# Side-chain swaps in a minibinder against 5-hydroxyisourate hydrolase

The target was 5-hydroxyisourate hydrolase.

Target sequence: MSRDYITCHILDTVTGLPAPKVRVELSRLQNGEEIPIATGHTDNDGRISNWESARVTSVIPGAHKIKFETGPYLSSKTKGEVFFPVVEVVFVVSDPPQAHYHIPLLLSNYSYSTYRGS

Starting binder sequence: SMTPREIIKKELREAIALVKKRYKGEYGKKAIAVLKFMLENIDPDSAPPDKEQYRELIQKALDMAKKD

Backbone model:
Amino acid sequence: MSRDYITCHILDTVTGLPAPKVRVELSRLQNGEEIPIATGHTDNDGRISNWESARVTSVIPGAHKIKFETGPYLSSKTKGEVFFPVVEVVFVVSDPPQAHYHIPLLLSNYSYSTYRGS
Amino acid sequence: SMTPREIIKKELREAIALVKKRYKGEYGKKAIAVLKFMLENIDPDSAPPDKEQYRELIQKALDMAKKD
């Protein structure tokens, strides 16, 4: 089973369950510009293993950004305003690149954590 | 001998077992979910793990479980 070069995974730490159907955008950052790469939605396990708009089978070294559109998901679970309508994580693809990049997100109503997947 | 990745997997499994034994309430359940999430996201093709980073993450989950 081939997965894309960059993947992500969301855990809702309030419920202890994955966060499905979250829209996610992947882009490369260069010279103050955001260059779109791919978009997708997390599956029932809270993962994007393959992007929906395009396959990501190679990467260019440099800064990248993954944008989790967390607003609709969090809105469905709270009665108040959503504090994190979006969570953006900027990370560096090295030169030469690692074989794979994985970005986990630990999401709560008023905090989040991320780390480099290994 | 064990690779760094194998060491971290072992430490995650040991933390899960400890929490299951000692912290049976709401915070223990959440800590287990976080530890299992970290275990499920270890991928042999990704960057080599930083053992100190994982140990800090494990400790945060254990600290959460202690709220039970």

All structures and binding effects described here were computed, not measured.

## The binder's loop and second helix

The first variant swapped D to V at position 45 and P to I at position 49. Binder D45 had formed a salt bridge with target R3 and a backbone hydrogen bond with target H100, while P49 had rested against target S118. The swaps left a weaker predicted binder and were dropped. Neither new residue held a steady contact, the binder shifted, and its D43 also lost a salt bridge to R3. Removing an acid and a rigid proline may have loosened the loop.

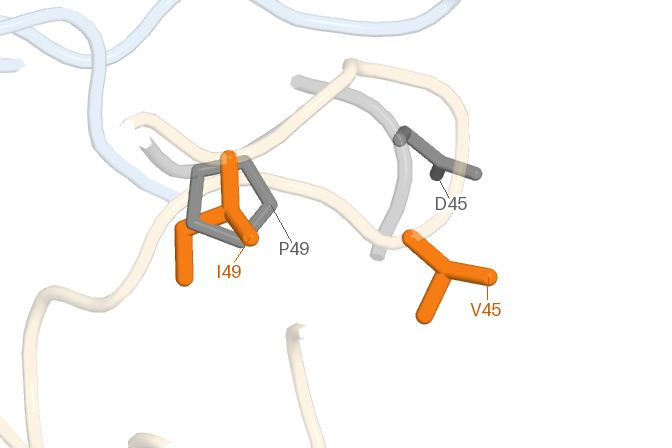
D to V at 45 and P to I at 49, with the old binder overlaid on the new pose, old side chains gray and new ones orange; target residues, blue in other close-ups, are too distant to appear. Dashes in these pictures mark polar contacts in a single prediction; the text counts only contacts that most of the models share.

In the second helix, K was changed to I at position 30, where lysine had hydrogen-bonded to the backbone of target V14. The predicted outcome for binding was an improvement, and this variant became the parent sequence. I30 lay against target T15, suggesting that a compact side chain suited this target loop better than a long, charged one.

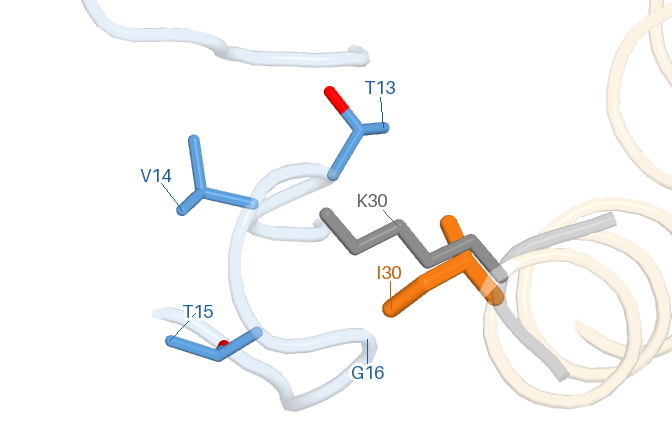
K to I at 30, beside target T13, V14, T15 and G16.

Next came N to D at position 41 and A to T at position 47. Binder N41 had hydrogen-bonded to target H9, R47 and H102, and A47 had touched target Q98 and R116. The mutant was expected to bind more avidly than the parent sequence, and both swaps were kept. D41 retained the histidine bonds and formed a salt bridge with target R47, while binder T47 hydrogen-bonded to target H100 and S118. Charge pairing was a plausible cause, although the swaps were not tested separately.

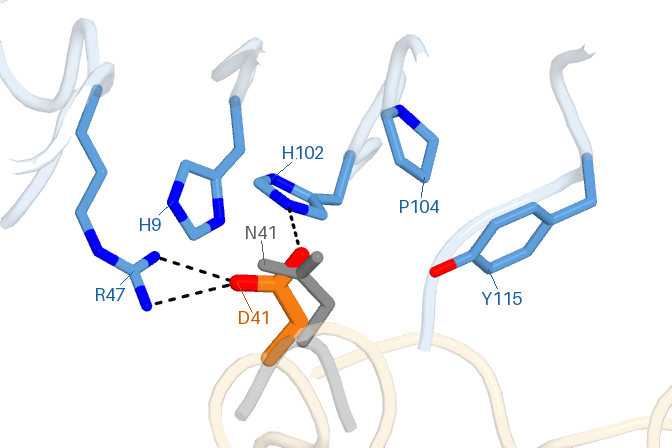
N to D at 41, among target H9, R47 and H102.

## The target's strands and C-terminal tail

F was swapped to N at position 37, where the ring had nestled against target H9, I10, L11, P104 and L106. This left a far weaker predicted binder, and F37 stayed. The variant could not be placed reliably on the target, probably because a small polar amide could not cover this largely nonpolar patch.

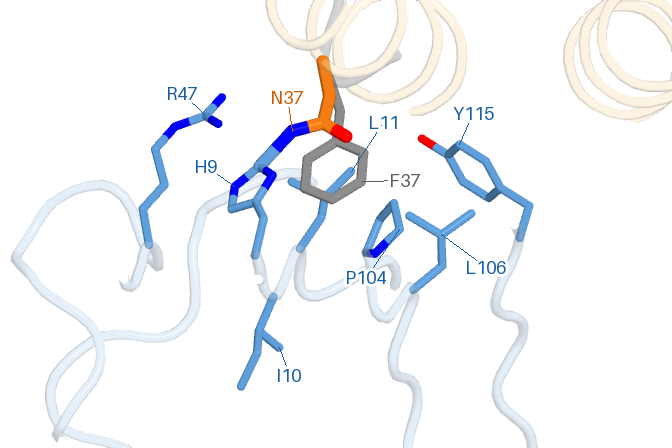
F to N at 37, with target H9, I10, L11, P104 and L106.

Another variant combined D to E at position 41 with P to Q at position 49. D41 had engaged target H9, R47 and H102, and P49 had touched target S118. The computed outcome was a steep decline in binding, so neither swap was retained. E41 kept the aspartate's partners, but Q49 had no steady contact, and binder D43 and D45 lost their links to target R3. The longer acid or the missing proline may have displaced the loop.

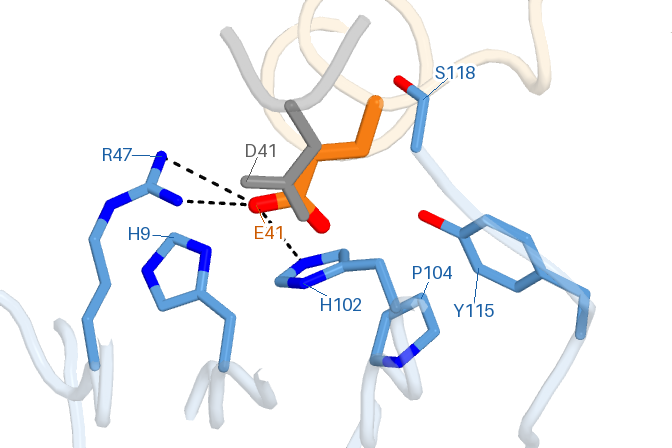
D to E at 41, near target H9, R47, H102 and S118.

I to Y at position 30 was paired with Y to H at position 54. I30 had touched target T13, while Y54 had leaned on target Y115 and hydrogen-bonded to S118. The mutant was predicted to bind far less avidly than the parent sequence and was discarded. Y30 still reached T13, but H54 only grazed the target's tail. Poorer coverage by the smaller ring may have mattered, though added bulk at position 30 could not be excluded.

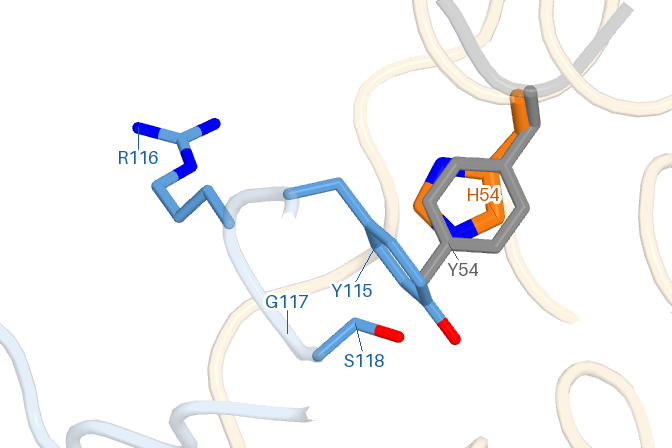
Y to H at 54, beside target Y115, R116, G117 and S118.

V was then swapped to I at position 34, and K to L at position 51. V34 had contacted target L11 and L106, whereas K51 had no steady partner. The pair left a stronger predicted binder and entered the parent sequence. I34 touched target L11 and T13, and L51 still lacked a steady contact. The contacts did not clearly explain the gain, which could have come from either swap.

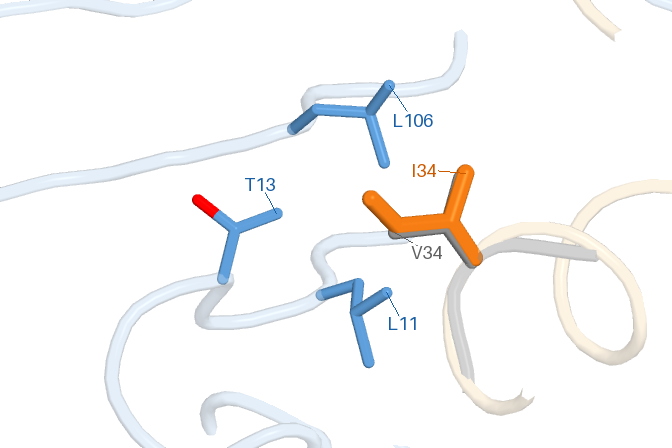
V to I at 34, with target L11, T13 and L106.

D to W at position 41 was tried with P to Q at position 49, replacing the acid bonded to target H9, R47 and H102 and the proline beside target S118. The modelled result was a large decline in binding, and the parent sequence stood. W41 lay against target R3, H100 and H102 without the former hydrogen bonds or salt bridge, and Q49 made no lasting contact. Aromatic bulk apparently could not replace the polar network, although losing proline may also have contributed.

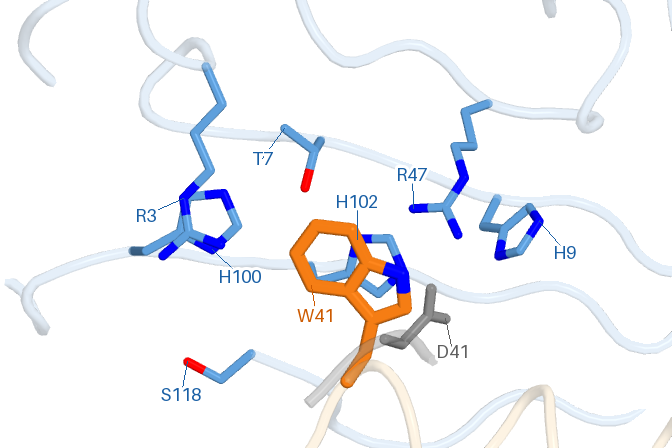
D to W at 41, among target R3, H9, R47, H100 and H102.

The next variant reverted I to V at position 34 and T to A at position 47. I34 had touched target L11 and T13, while T47 had contacted target Q98 and R116 and hydrogen-bonded to H100 and S118. The mutant was expected to bind about as well as the parent sequence, which was retained. V34 returned to L11 and L106, and A47 kept the threonine's partners except H100. Neither larger side chain therefore seemed essential, unless the two effects cancelled.

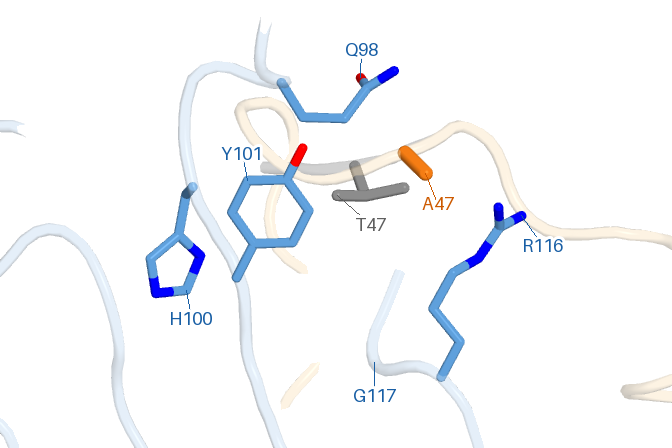
T to A at 47, near target Q98, H100 and R116.

F to Y at position 37 accompanied L to A at position 57. F37 had covered the patch around target L11 and P104, and L57 had met target Y115. These swaps left a much weaker predicted binder and were rejected. No reliable bound arrangement emerged. Burying a hydroxyl on a nonpolar surface, removing the leucine's support, or both could have been responsible.

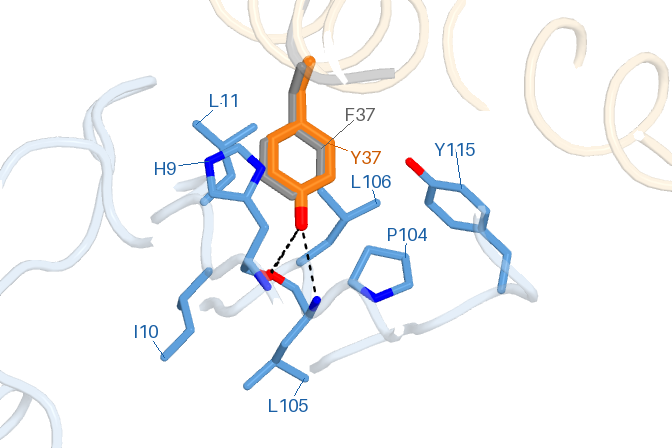
F to Y at 37, with target H9, L11, P104 and L106.

A single swap, D to G at position 41, removed the side chain that had joined target H9, R47 and H102. The predicted outcome was a sharp decline in binding, so D41 remained. Glycine only brushed the target, and the binder's loop lost hydrogen bonds to target R3 and H100. This supported a central role for aspartate, though glycine may also have destabilized the helix.

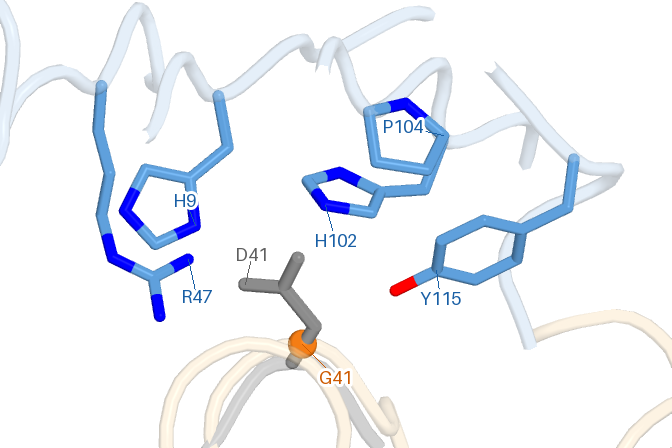
D to G at 41, beside target H9, R47 and H102.

## The rim of the interface

A was swapped to L at position 33, which had sat against target G16. The mutant was predicted to bind far less avidly than the parent sequence and was set aside. L33 still touched G16, but binder I34 lost contact with target L11. The larger side chain probably wedged the helix away from the strand.

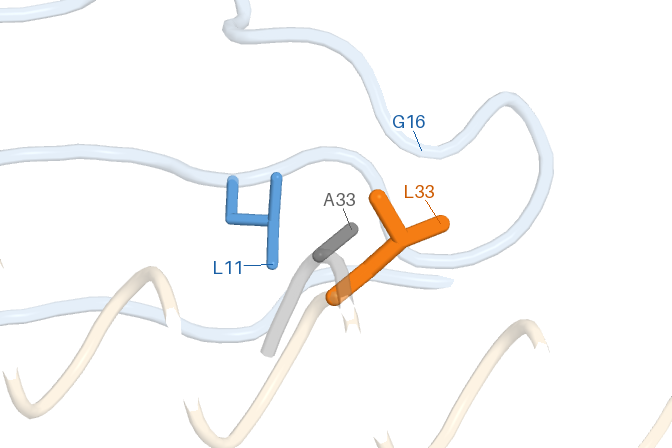
A to L at 33, with target L11 and G16.

T to Q at position 47 was combined with L to I at position 57. T47 had engaged target Q98, H100, R116 and S118, and L57 had touched target Y115. The swaps left a roughly equal predicted binder and were not adopted. Q47 kept most of those partners and hydrogen-bonded to R116, while I57 still met Y115. Both replacements seemed able to fill the old roles.

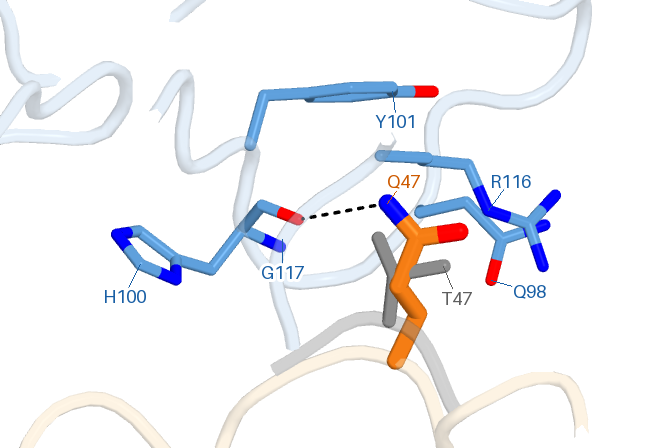
T to Q at 47, near target Q98, H100 and R116.

E was changed to T at position 40, and T to H at position 47. E40 had only skimmed target R47, while binder T47 had contacted target Q98, H100, R116 and S118. The computed outcome was essentially no change in binding, and the parent sequence stayed. T40 hydrogen-bonded to target R47, and binder H47 met target R116, G117 and S118. Binder M38 and Y54 lost contact with target Y115, perhaps offsetting the new bonds.

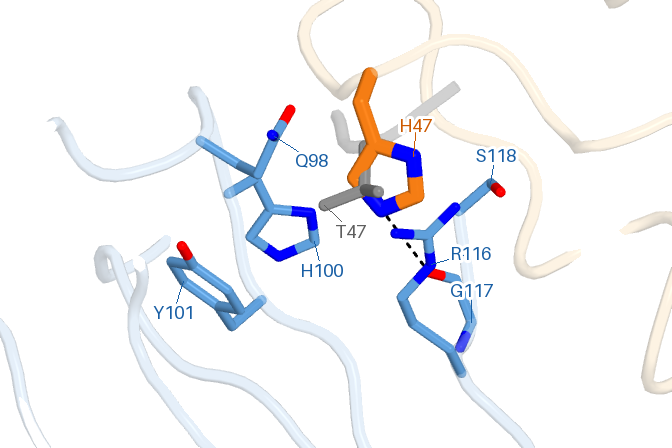
T to H at 47, among target H100, R116, G117 and S118.

I to T at position 30 came with Q to D at position 53. I30 had rested on target T13, and Q53 had lightly brushed target Y115 and R116. The mutant was expected to bind much as the parent sequence did and was not carried forward. T30 preserved the T13 contact, while D53 had no steady partner. Compact, branched shape may have mattered more than hydrophobicity at position 30.

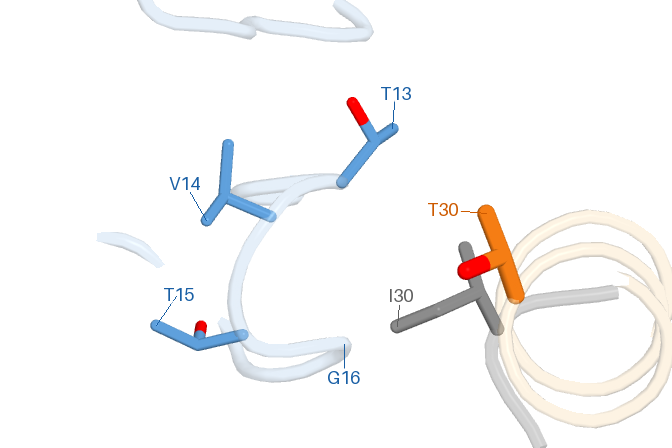
I to T at 30, beside target T13, V14, T15 and G16.

E was swapped to K at position 40, and I to E at position 42. The old residues had made only glancing contact with target R47 and S118, respectively. The pair left a far weaker predicted binder and was dropped. The K40 backbone hydrogen-bonded to R47 and E42 bonded to S118, but binder D41 fitted less closely against target H9, and the loop lost bonds to target R3 and H100. A positive charge near R47, or the loss of a nonpolar residue supporting the loop, may have disturbed this region.

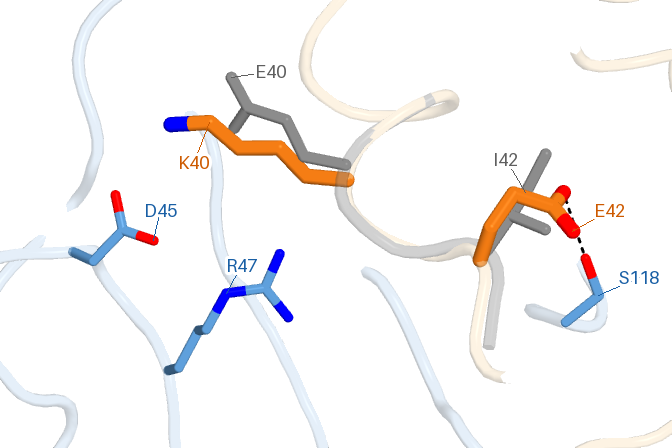
E to K at 40 and I to E at 42, with target D45, R47 and S118.

## The interface as a whole

The best design carried K to I at position 30, V to I at 34, N to D at 41, A to T at 47 and K to L at 51. It was predicted to bind far better than the starting sequence, with a confidently modelled interface.

Final binder sequence: SMTPREIIKKELREAIALVKKRYKGEYGKIAIAILKFMLEDIDPDSTPPDLEQYRELIQKALDMAKKD

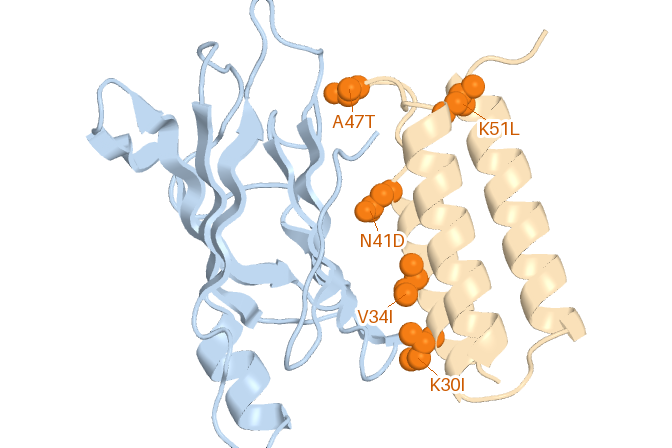
The final complex, with the target pale blue, the binder pale orange and side chains that differ from the start shown as orange spheres.

The predictions favored two anchors on the binder: phenylalanine at 37 over the target's nonpolar strand surface, and aspartate at 41 among target H9, R47 and H102. Around them, they favored a small alanine at 33 against target G16 and compact, branched residues at 30 and 34. Binder M38, Y54 and L57 covered target Y115, while a loop bearing D43, D45 and P49 held target R3 and S118. Binder position 47 appeared permissive, accepting alanine, threonine, glutamine or histidine in the combinations tried.

The clearest swaps to avoid, each predicted to be very costly alone, were to leucine at 33, asparagine at 37 and glycine at 41. The predictions also disfavored tyrosine at 37, larger residues at 41, lysine at 40, histidine at 54 and loss of P49, although that evidence came only from paired swaps.